Engineer: The target is ribonuclease VapC from an Omnitrophica bacterium, possibly just one domain of it, and the binder is a 64-residue minibinder.

Target sequence: MIVLDTHVLIWLALIPGNLSKTASARISEESLAISAIAFLEIGHLLRKGRLKISATLTEFVNSLIETYEIEVIPLTPEIVEISIALLPEVNADPADRIIAASAIYLNAPLVTKDKNLRKAKIVSTVW

Starting binder: MLPPAYLDDAQARRVARRLYGLALGFIDADGSRIDLGTEEAFQRFLPFFLEFVRKRRARREAAQ

Co-folded model of the target and the binder:
């Protein structure tokens, strides 16, 4: 199992050429998971006009999850507790910490291009 | 819909067309603007999706 960050999900869906060779190979070989918090991040991209779609957020997200067989990881108290414990080492916004915490909770690597997460030794990353 | 591991190439092309038809545009993290509503954009996407489906199908078949 591997956990995707929000940008990796968008690239997988729309611009797969942005994926590294390693990330692309692992995505094809592994079970995929996404934090439910990623849906909030997609909503922000839509609100800011950085993502434009011809459907509702619900339709777009459900289509992605169904197409790629992505497991949705809920926000749980255990994941929140891990996300708080990442401070100050992972000084990212709350959504990025929740995504990293979800990967830690599942004992699964996080697929991310984020240099700070890739340098941090508290979460296993793939890029 | 069928899981990716069970799609043939024709079914995979239809799924790809339906999914990609939802997207119109994206501004990536580096500020680059990407037009997603064109046939050219779809043709760049399609090979990656077909490879994903084919790898999932091959893994399913090897596990049987």
């Amino acid at each position: 199992m591997i956990v995707l960050d929000t940008h990796v999900l968008i690239w997988l869906a729309l611009i797969p050429g942005n994926l590294s060779k390693t990330a692309s190979a692992r995505i094809s070989e592994e079970s995929l998971a996404i934090s439910a918090i990623a849906f909030l991040e997609i909503g922000h991209l839509l609100r800011k006009g950085r993502l434009k779609i011809s459907a509702t957020l619900t339709e777009f997200v459900n289509s992605l999850i169904e197409t790629y067989e992505i497991e949705v990881i809920p926000l749980t108290p255990e994941i929140v507790e891990i996300s708080i414990a990442l401070l100050p080492e992972v000084n990212a916004d709350p959504a990025d910490r929740i995504i990293a915490a979800s990967a830690i909770y599942l004992n699964a690597p996080l697929v991310t291009k984020d240099k700070n997460l890739r340098k941090a030794k508290i979460v296993s990353t793939v890029w | 819909m069928l899981p990716p591991a069970y799609l043939d190439d024709a079914q995979a092309r239809r799924v790809a067309r339906r999914l990609y038809g939802l997207a119109l545009g994206f501004i990536d993290a580096d500020g680059s603007r990407i037009d997603l509503g064109t046939e050219e954009a779809f043709q760049r996407f399609l090979p990656f999706f077909l490879e994903f489906v084919r790898k999932r199908r091959a893994r399913r078949e090897a596990a049987q």

What does the site look like?

Analyst: All the structures and effects here are computed predictions, not measurements. The binder's first strand pairs with the target's backbone from Arg50 to Ser54. Nearby binder side chains cover a nonpolar patch from the target's Ala13 to Pro16. The binder's first helix meets the target's Ser63, Leu64, Thr67 and Tyr68, and its second helix runs past the target's Ile27 to Glu30.

Engineer: Each trial edits the baseline, the best binder so far. Does I27E make it less effective at binding?

Analyst: No, it is predicted to be about equally effective, so the baseline stays. On the binder's first strand, glutamate keeps isoleucine's backbone hydrogen bonds and packing with the target's Arg50. Backbone pairing can survive a change of side chain, which may explain the tolerance.

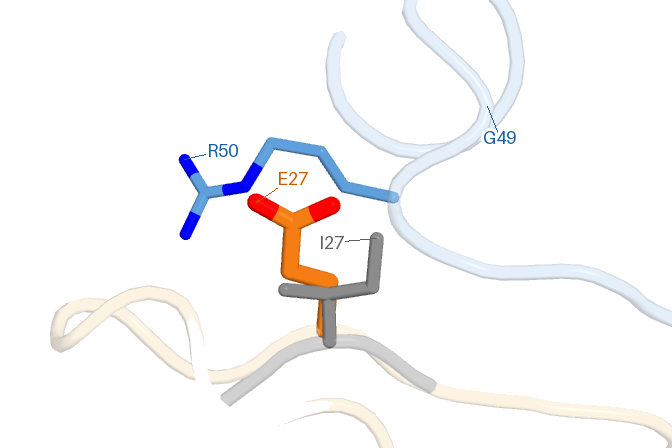
I27E beside the target's Gly49 and Arg50, with the old side chain gray, the new one orange and target residues blue. The close-ups each come from a single predicted structure, whose polar contacts are dashed; the text goes by what most predictions agree on, which may be fewer bonds.

Engineer: Where does F45M/F52W stand relative to the baseline?

Analyst: About level in the prediction, and it isn't kept. Both edits sit in the binder's second helix. Met45 rests on the target's Leu14 and Pro16, where phenylalanine covered Ala13 and Pro16. Trp52 keeps the contacts with the target's Ile27, Ser28 and Tyr68. Together, these nonpolar replacements seem adequate.

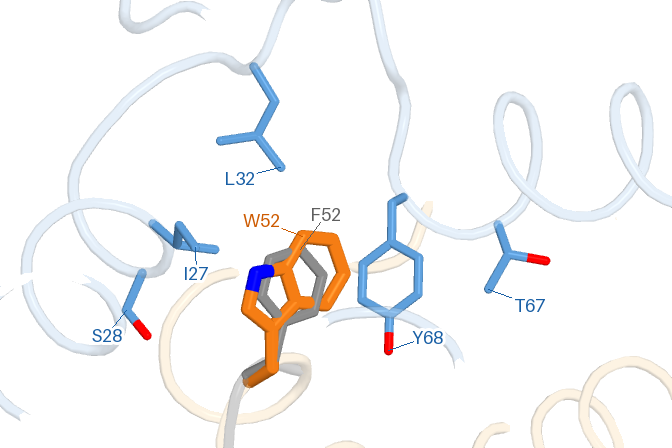
F52W with the target's Ile27, Ser28, Leu32, Thr67 and Tyr68.

Engineer: Is L24E a favourable change?

Analyst: It is predicted to be neutral, and is left out. Like leucine, glutamate on this binder strand pairs with the backbone of the target's Lys52 and lies against Lys52, Ile53 and Ser54. An acid near a lysine might look attractive, but no salt bridge appears.

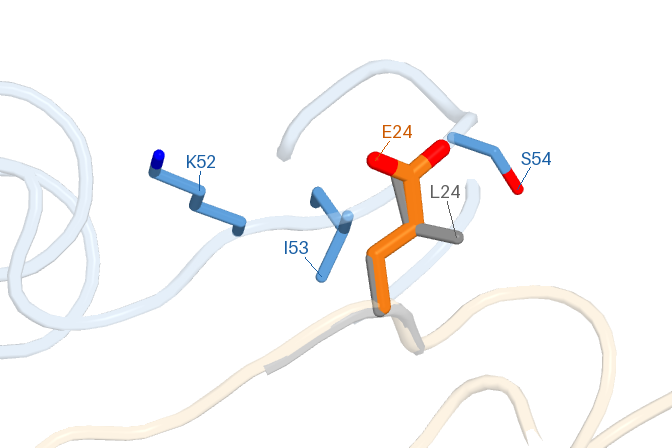
L24E with the target's Lys52, Ile53 and Ser54.

Engineer: Does I34V weaken binding?

Analyst: No, predicted binding is about the same, and Ile34 stays. Valine on the binder's second strand still reaches the target's Ile15, so isoleucine's extra carbon seems dispensable.

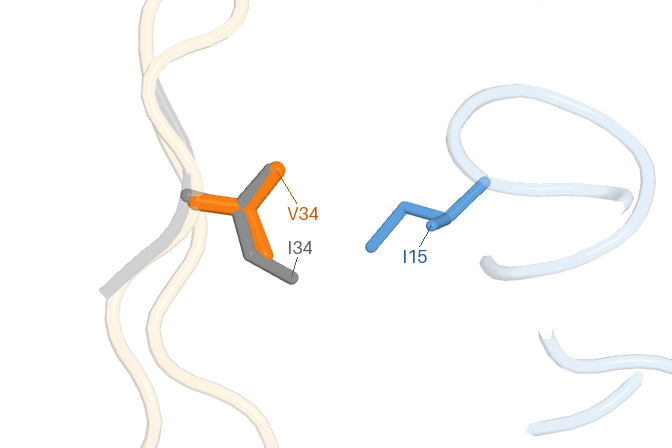
I34V next to the target's Ile15.

Engineer: How does D28N compare?

Analyst: It is modelled as level with the baseline, which stands. The binder's Asp28 hydrogen-bonds to the target's Trp11, Asn18 and Arg50, whereas asparagine only grazes Asn18 and Arg50. The binder's Phe48 does gain a contact with the target's Leu19, but the lost bonds appear to matter less than their presence suggests.

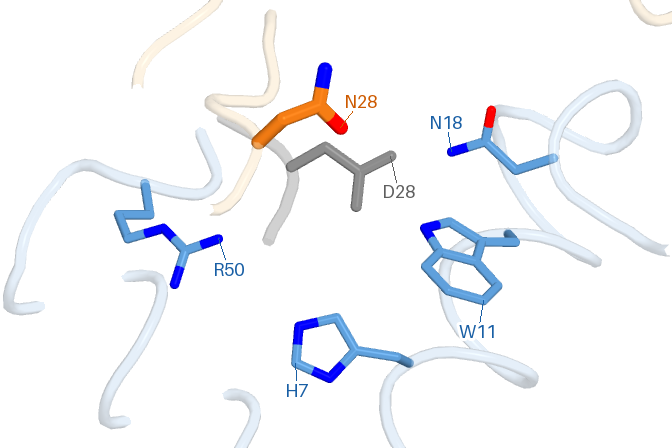
D28N with the target's His7, Trp11, Asn18 and Arg50.

Engineer: Is P3Y favourable?

Analyst: No, the prediction is unfavourable. Near the binder's N-terminus, tyrosine touches the target's Glu69 just as proline does, while the binder's Met1 loses the target's Thr67. Proline's rigidity may help position this loop, though the contacts don't settle it.

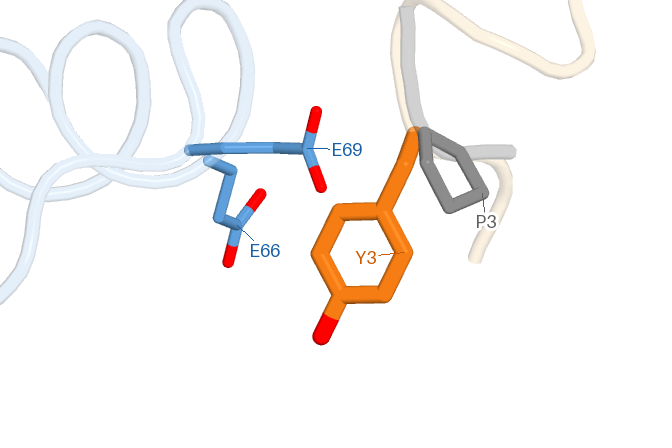
P3Y near the target's Glu66 and Glu69.

Engineer: Does L24I/I27E make the binder less effective?

Analyst: No, it is predicted to be more effective, and becomes the baseline. Both binder residues keep their contacts along the target's Arg50 to Ser54, and the binder's Leu22 gains the target's Ala55. Isoleucine branches close to the backbone, which generally suits a strand. I27E alone was neutral, pointing to Ile24 or the combination, but L24I has no trial of its own.

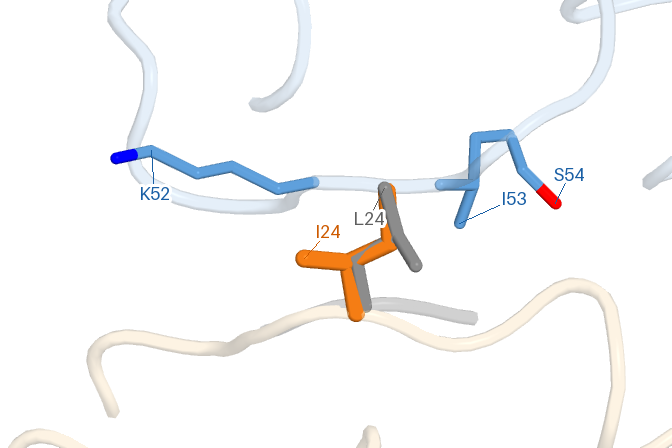
L24I against the target's Lys52, Ile53 and Ser54.

Engineer: Where does L36Y/F48H stand?

Analyst: Behind the baseline in predicted binding. The binder's loop residue Tyr36 keeps leucine's packing on the target's Leu14 and adds a hydrogen bond to its backbone, but the binder's Tyr20 loses its own bond there. In the binder's second helix, His48 retains the target's Pro16 and loses Gly17. Either edit could be responsible.

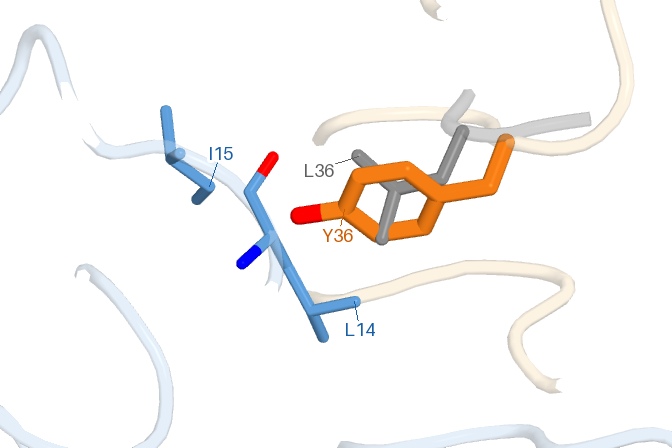
L36Y with the target's Leu14 and Ile15.

Engineer: Is F52D a favourable change?

Analyst: No, it is predicted to be strongly unfavourable. The binder's Phe52 lies against the target's Ile27, Ser28 and Tyr68, which aspartate hardly reaches. A short, charged side chain probably leaves that largely nonpolar surface uncovered. Tryptophan, tolerated in the earlier pair, preserved the packing.

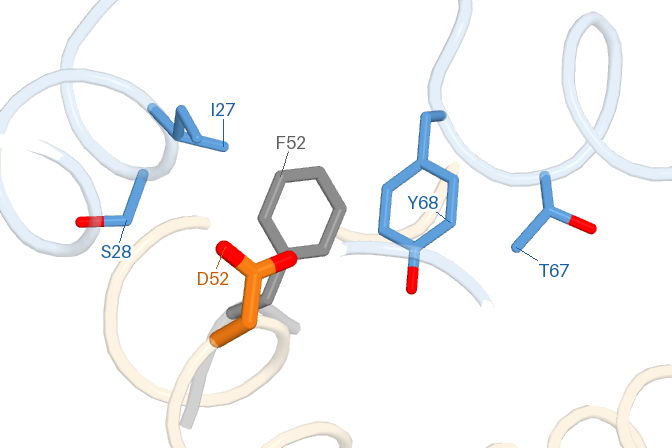
F52D with the target's Ile27, Ser28, Thr67 and Tyr68.

Engineer: Does E27W reduce binding?

Analyst: Yes, in the prediction. The binder's Trp27 keeps the backbone bonds to the target's Arg50 and adds packing on Lys52. Meanwhile, the binder's Leu22 loses the target's Ala55, and its Asp28 loses the bond to the target's Asn18. Since isoleucine and glutamate both fit, the large ring may be disturbing the strand.

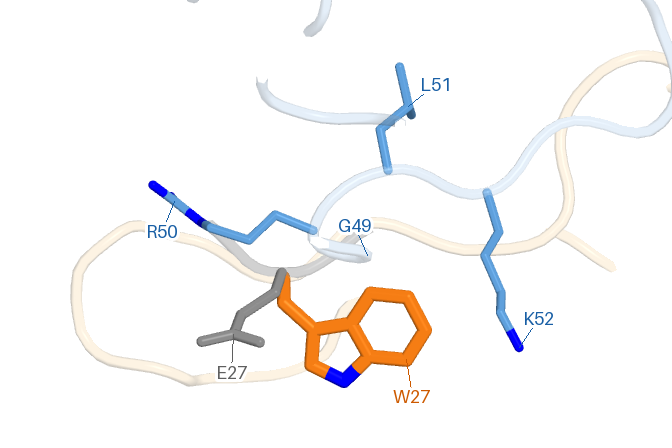
E27W beside the target's Gly49, Arg50, Leu51 and Lys52.

Engineer: Where does R56L fall?

Analyst: It is predicted to trail the baseline. From the binder's second helix, Arg56 hydrogen-bonds to the backbone of the target's Ile27, Ser28 and Glu30, where a target helix ends. Helix ends expose carbonyl oxygens that suit arginine's donor groups. Leucine cannot make such bonds and only brushes Ser28.

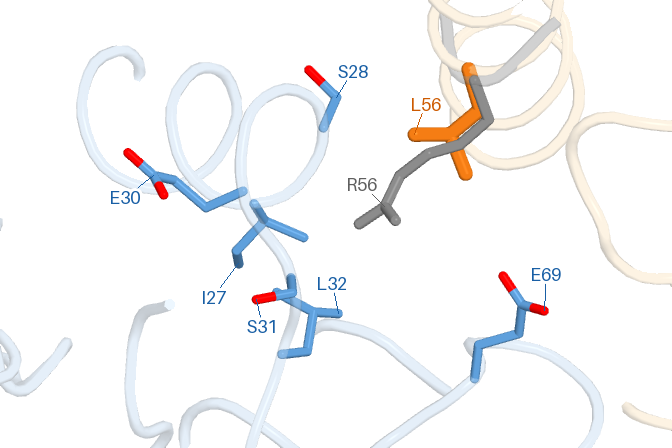
R56L with the target's Ile27, Ser28, Glu30, Ser31, Leu32 and Glu69.

Engineer: Is F45T favourable?

Analyst: Neither favourable nor harmful, as modelled, so Phe45 stays. The binder's Thr45 keeps the target's Pro16 but gives up Ala13, which the binder's Tyr20 now touches. A ring seems unnecessary here, perhaps because neighbours compensate.

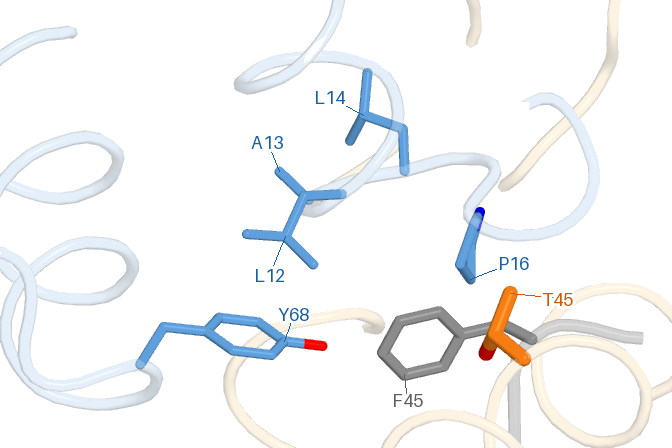
F45T with the target's Leu12, Ala13, Leu14, Pro16 and Tyr68.

Engineer: Does R56W make the binder less effective?

Analyst: Yes, much less, according to the prediction. Tryptophan rests on the target's Ser28, Glu30 and Ser31 but makes none of arginine's hydrogen bonds. Covering this polar surface apparently cannot replace bonding to it.

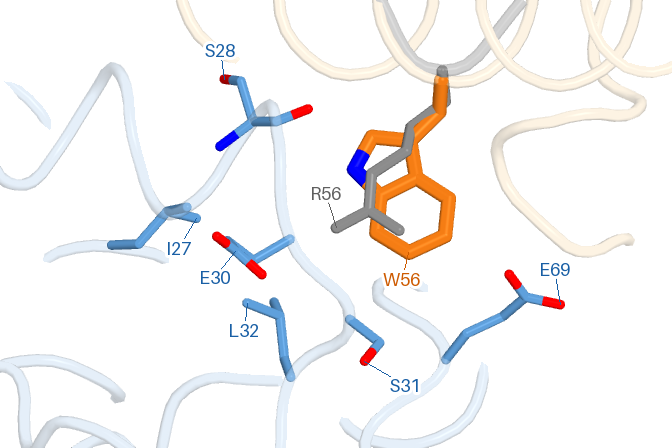
R56W with the target's Ile27, Ser28, Glu30, Ser31, Leu32 and Glu69.

Engineer: Where does R56Y stand?

Analyst: Far behind the baseline in predicted binding. Tyrosine hydrogen-bonds to the target's Glu69 and leaves the backbone sites that arginine reaches. A bond to a different partner seems a poor substitute.

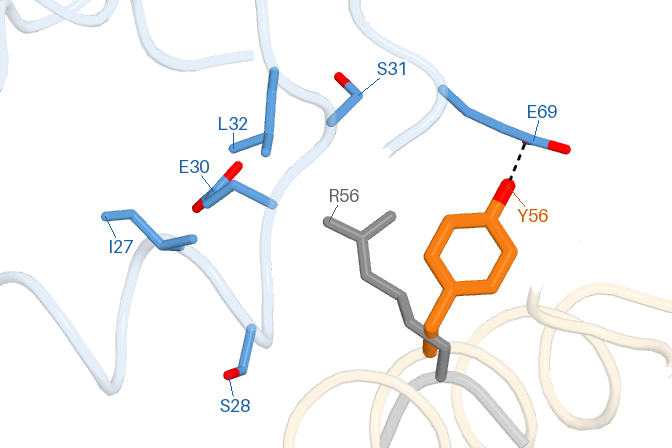
R56Y with the target's Ile27, Ser28, Glu30, Ser31, Leu32 and Glu69.

Engineer: Is F48L a favourable change?

Analyst: No, it is computed to be unfavourable. The binder's Phe48 spans the target's Pro16 and Gly17, while leucine reaches only Pro16, as histidine did. A broad ring may cover this stretch better, although the Gly17 contact also disappeared in the neutral F45T trial, so that loss alone can't explain it.

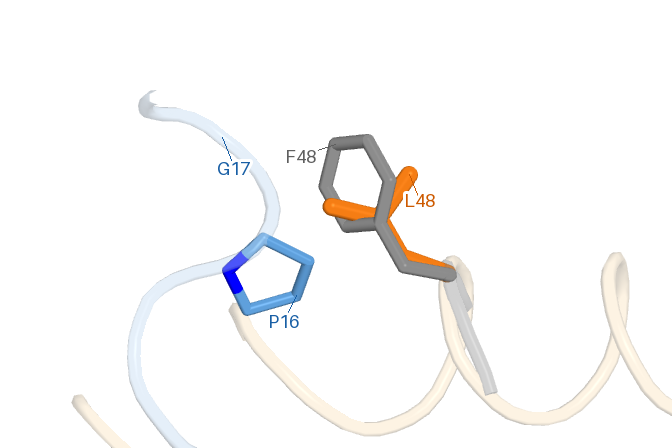
F48L over the target's Pro16 and Gly17.

Engineer: Does R56M weaken binding?

Analyst: Yes, predicted binding is much weaker. Methionine is long and flexible like arginine, but lacks its charge and donors, and makes only glancing contact with the target's Ser28 and Glu69. All these replacements lose the backbone bonds, the likely common cause. The contacts don't explain why leucine costs less.

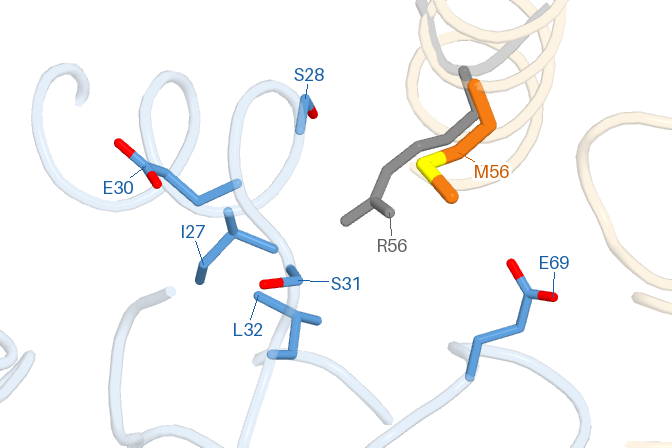
R56M with the target's Ile27, Ser28, Glu30, Ser31, Leu32 and Glu69.

Engineer: How does M1Q compare with the baseline?

Analyst: It is predicted to be ahead, and is carried forward. The binder's Met1 lies against the target's Glu66 and Thr67. Glutamine keeps the Glu66 contact and hydrogen-bonds to Thr67, so an amide plausibly suits these polar neighbours better.

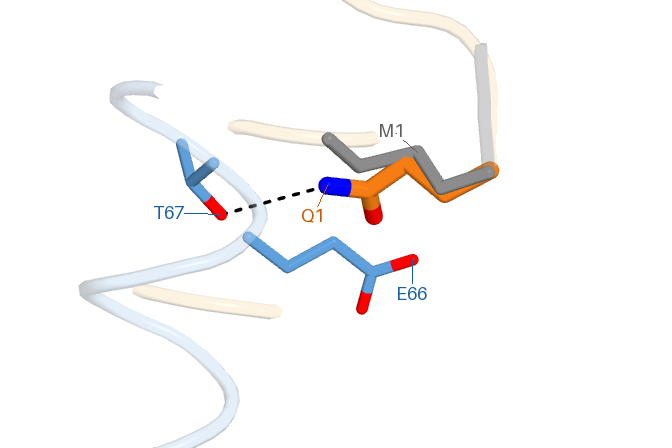
M1Q beside the target's Glu66 and Thr67.

Engineer: Is F26V favourable?

Analyst: Yes, the prediction is favourable, and it joins the baseline. On the binder's first strand, Phe26 touches the target's Ile10, Ile15 and Leu51, while valine keeps only Ile15 and Leu51. The contacts alone don't explain the gain. Valine's preference for strands, or an easier fit, might.

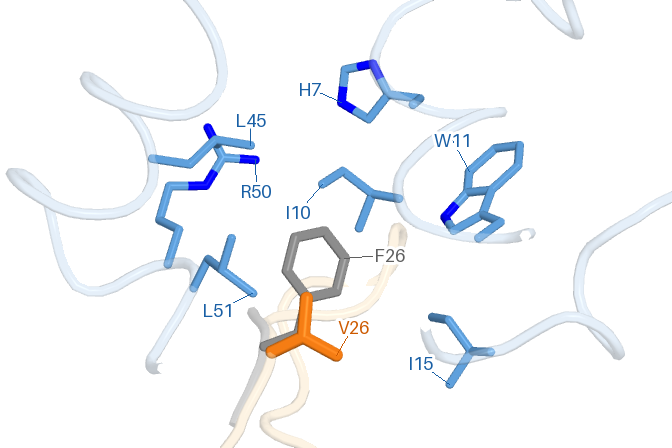
F26V with the target's His7, Ile10, Trp11, Ile15, Leu45, Arg50 and Leu51.

Engineer: Does I24V/L36M make the binder less effective?

Analyst: Yes, it is predicted to be far less effective. The binder's Val24 keeps its contacts with the target's Lys52 to Ser54, and its Met36 still meets the target's Leu14. The binder's Tyr20 and Asp28 lose hydrogen bonds to the target's Leu14 and Asn18, respectively. Neutral trials also lost those bonds, so the size of the drop is unexplained, and neither edit can be singled out.

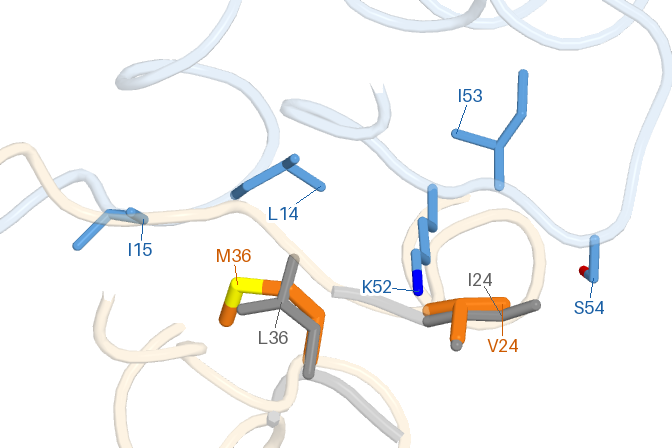
I24V/L36M with the target's Leu14, Ile15, Lys52, Ile53 and Ser54.

Engineer: Which design comes out best overall?

Analyst: The one carrying M1Q/L24I/F26V/I27E, which is predicted to bind far better than the start, with a confidently modelled interface. In that model, the binder's Glu27 also forms a salt bridge with the target's Arg50.

Final binder: QLPPAYLDDAQARRVARRLYGLAIGVEDADGSRIDLGTEEAFQRFLPFFLEFVRKRRARREAAQ

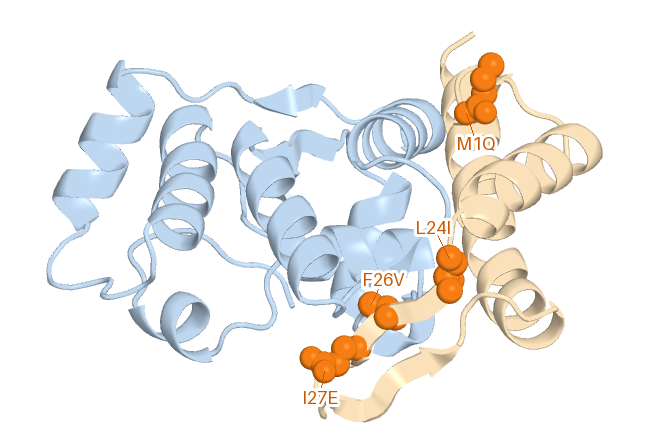
The whole final complex, with the target pale blue, the binder pale orange and the side chains that differ from the start as orange spheres.

Engineer: What does this target want from a binder?

Analyst: The predictions favour a strand paired with the target's Arg50 to Ser54, carrying compact branched residues, isoleucine at binder position 24 and valine at 26, with glutamate at 27. On the binder's second helix, they favour arginine at 56 for the target's backbone from Ile27 to Glu30, a large aromatic at 52 for the target's Ile27 and Tyr68, and phenylalanine at 48 over the target's Pro16. At the binder's N-terminus, they prefer glutamine at 1 and proline at 3.

Binder positions 28, 34 and 45 tolerate the edits tried. The predictions argue most strongly against aspartate at 52, nonpolar or aromatic residues at 56, and I24V/L36M together, and also against tryptophan at 27. Leucine is the cautious choice at 36, since both paired edits that replace it lower predicted binding.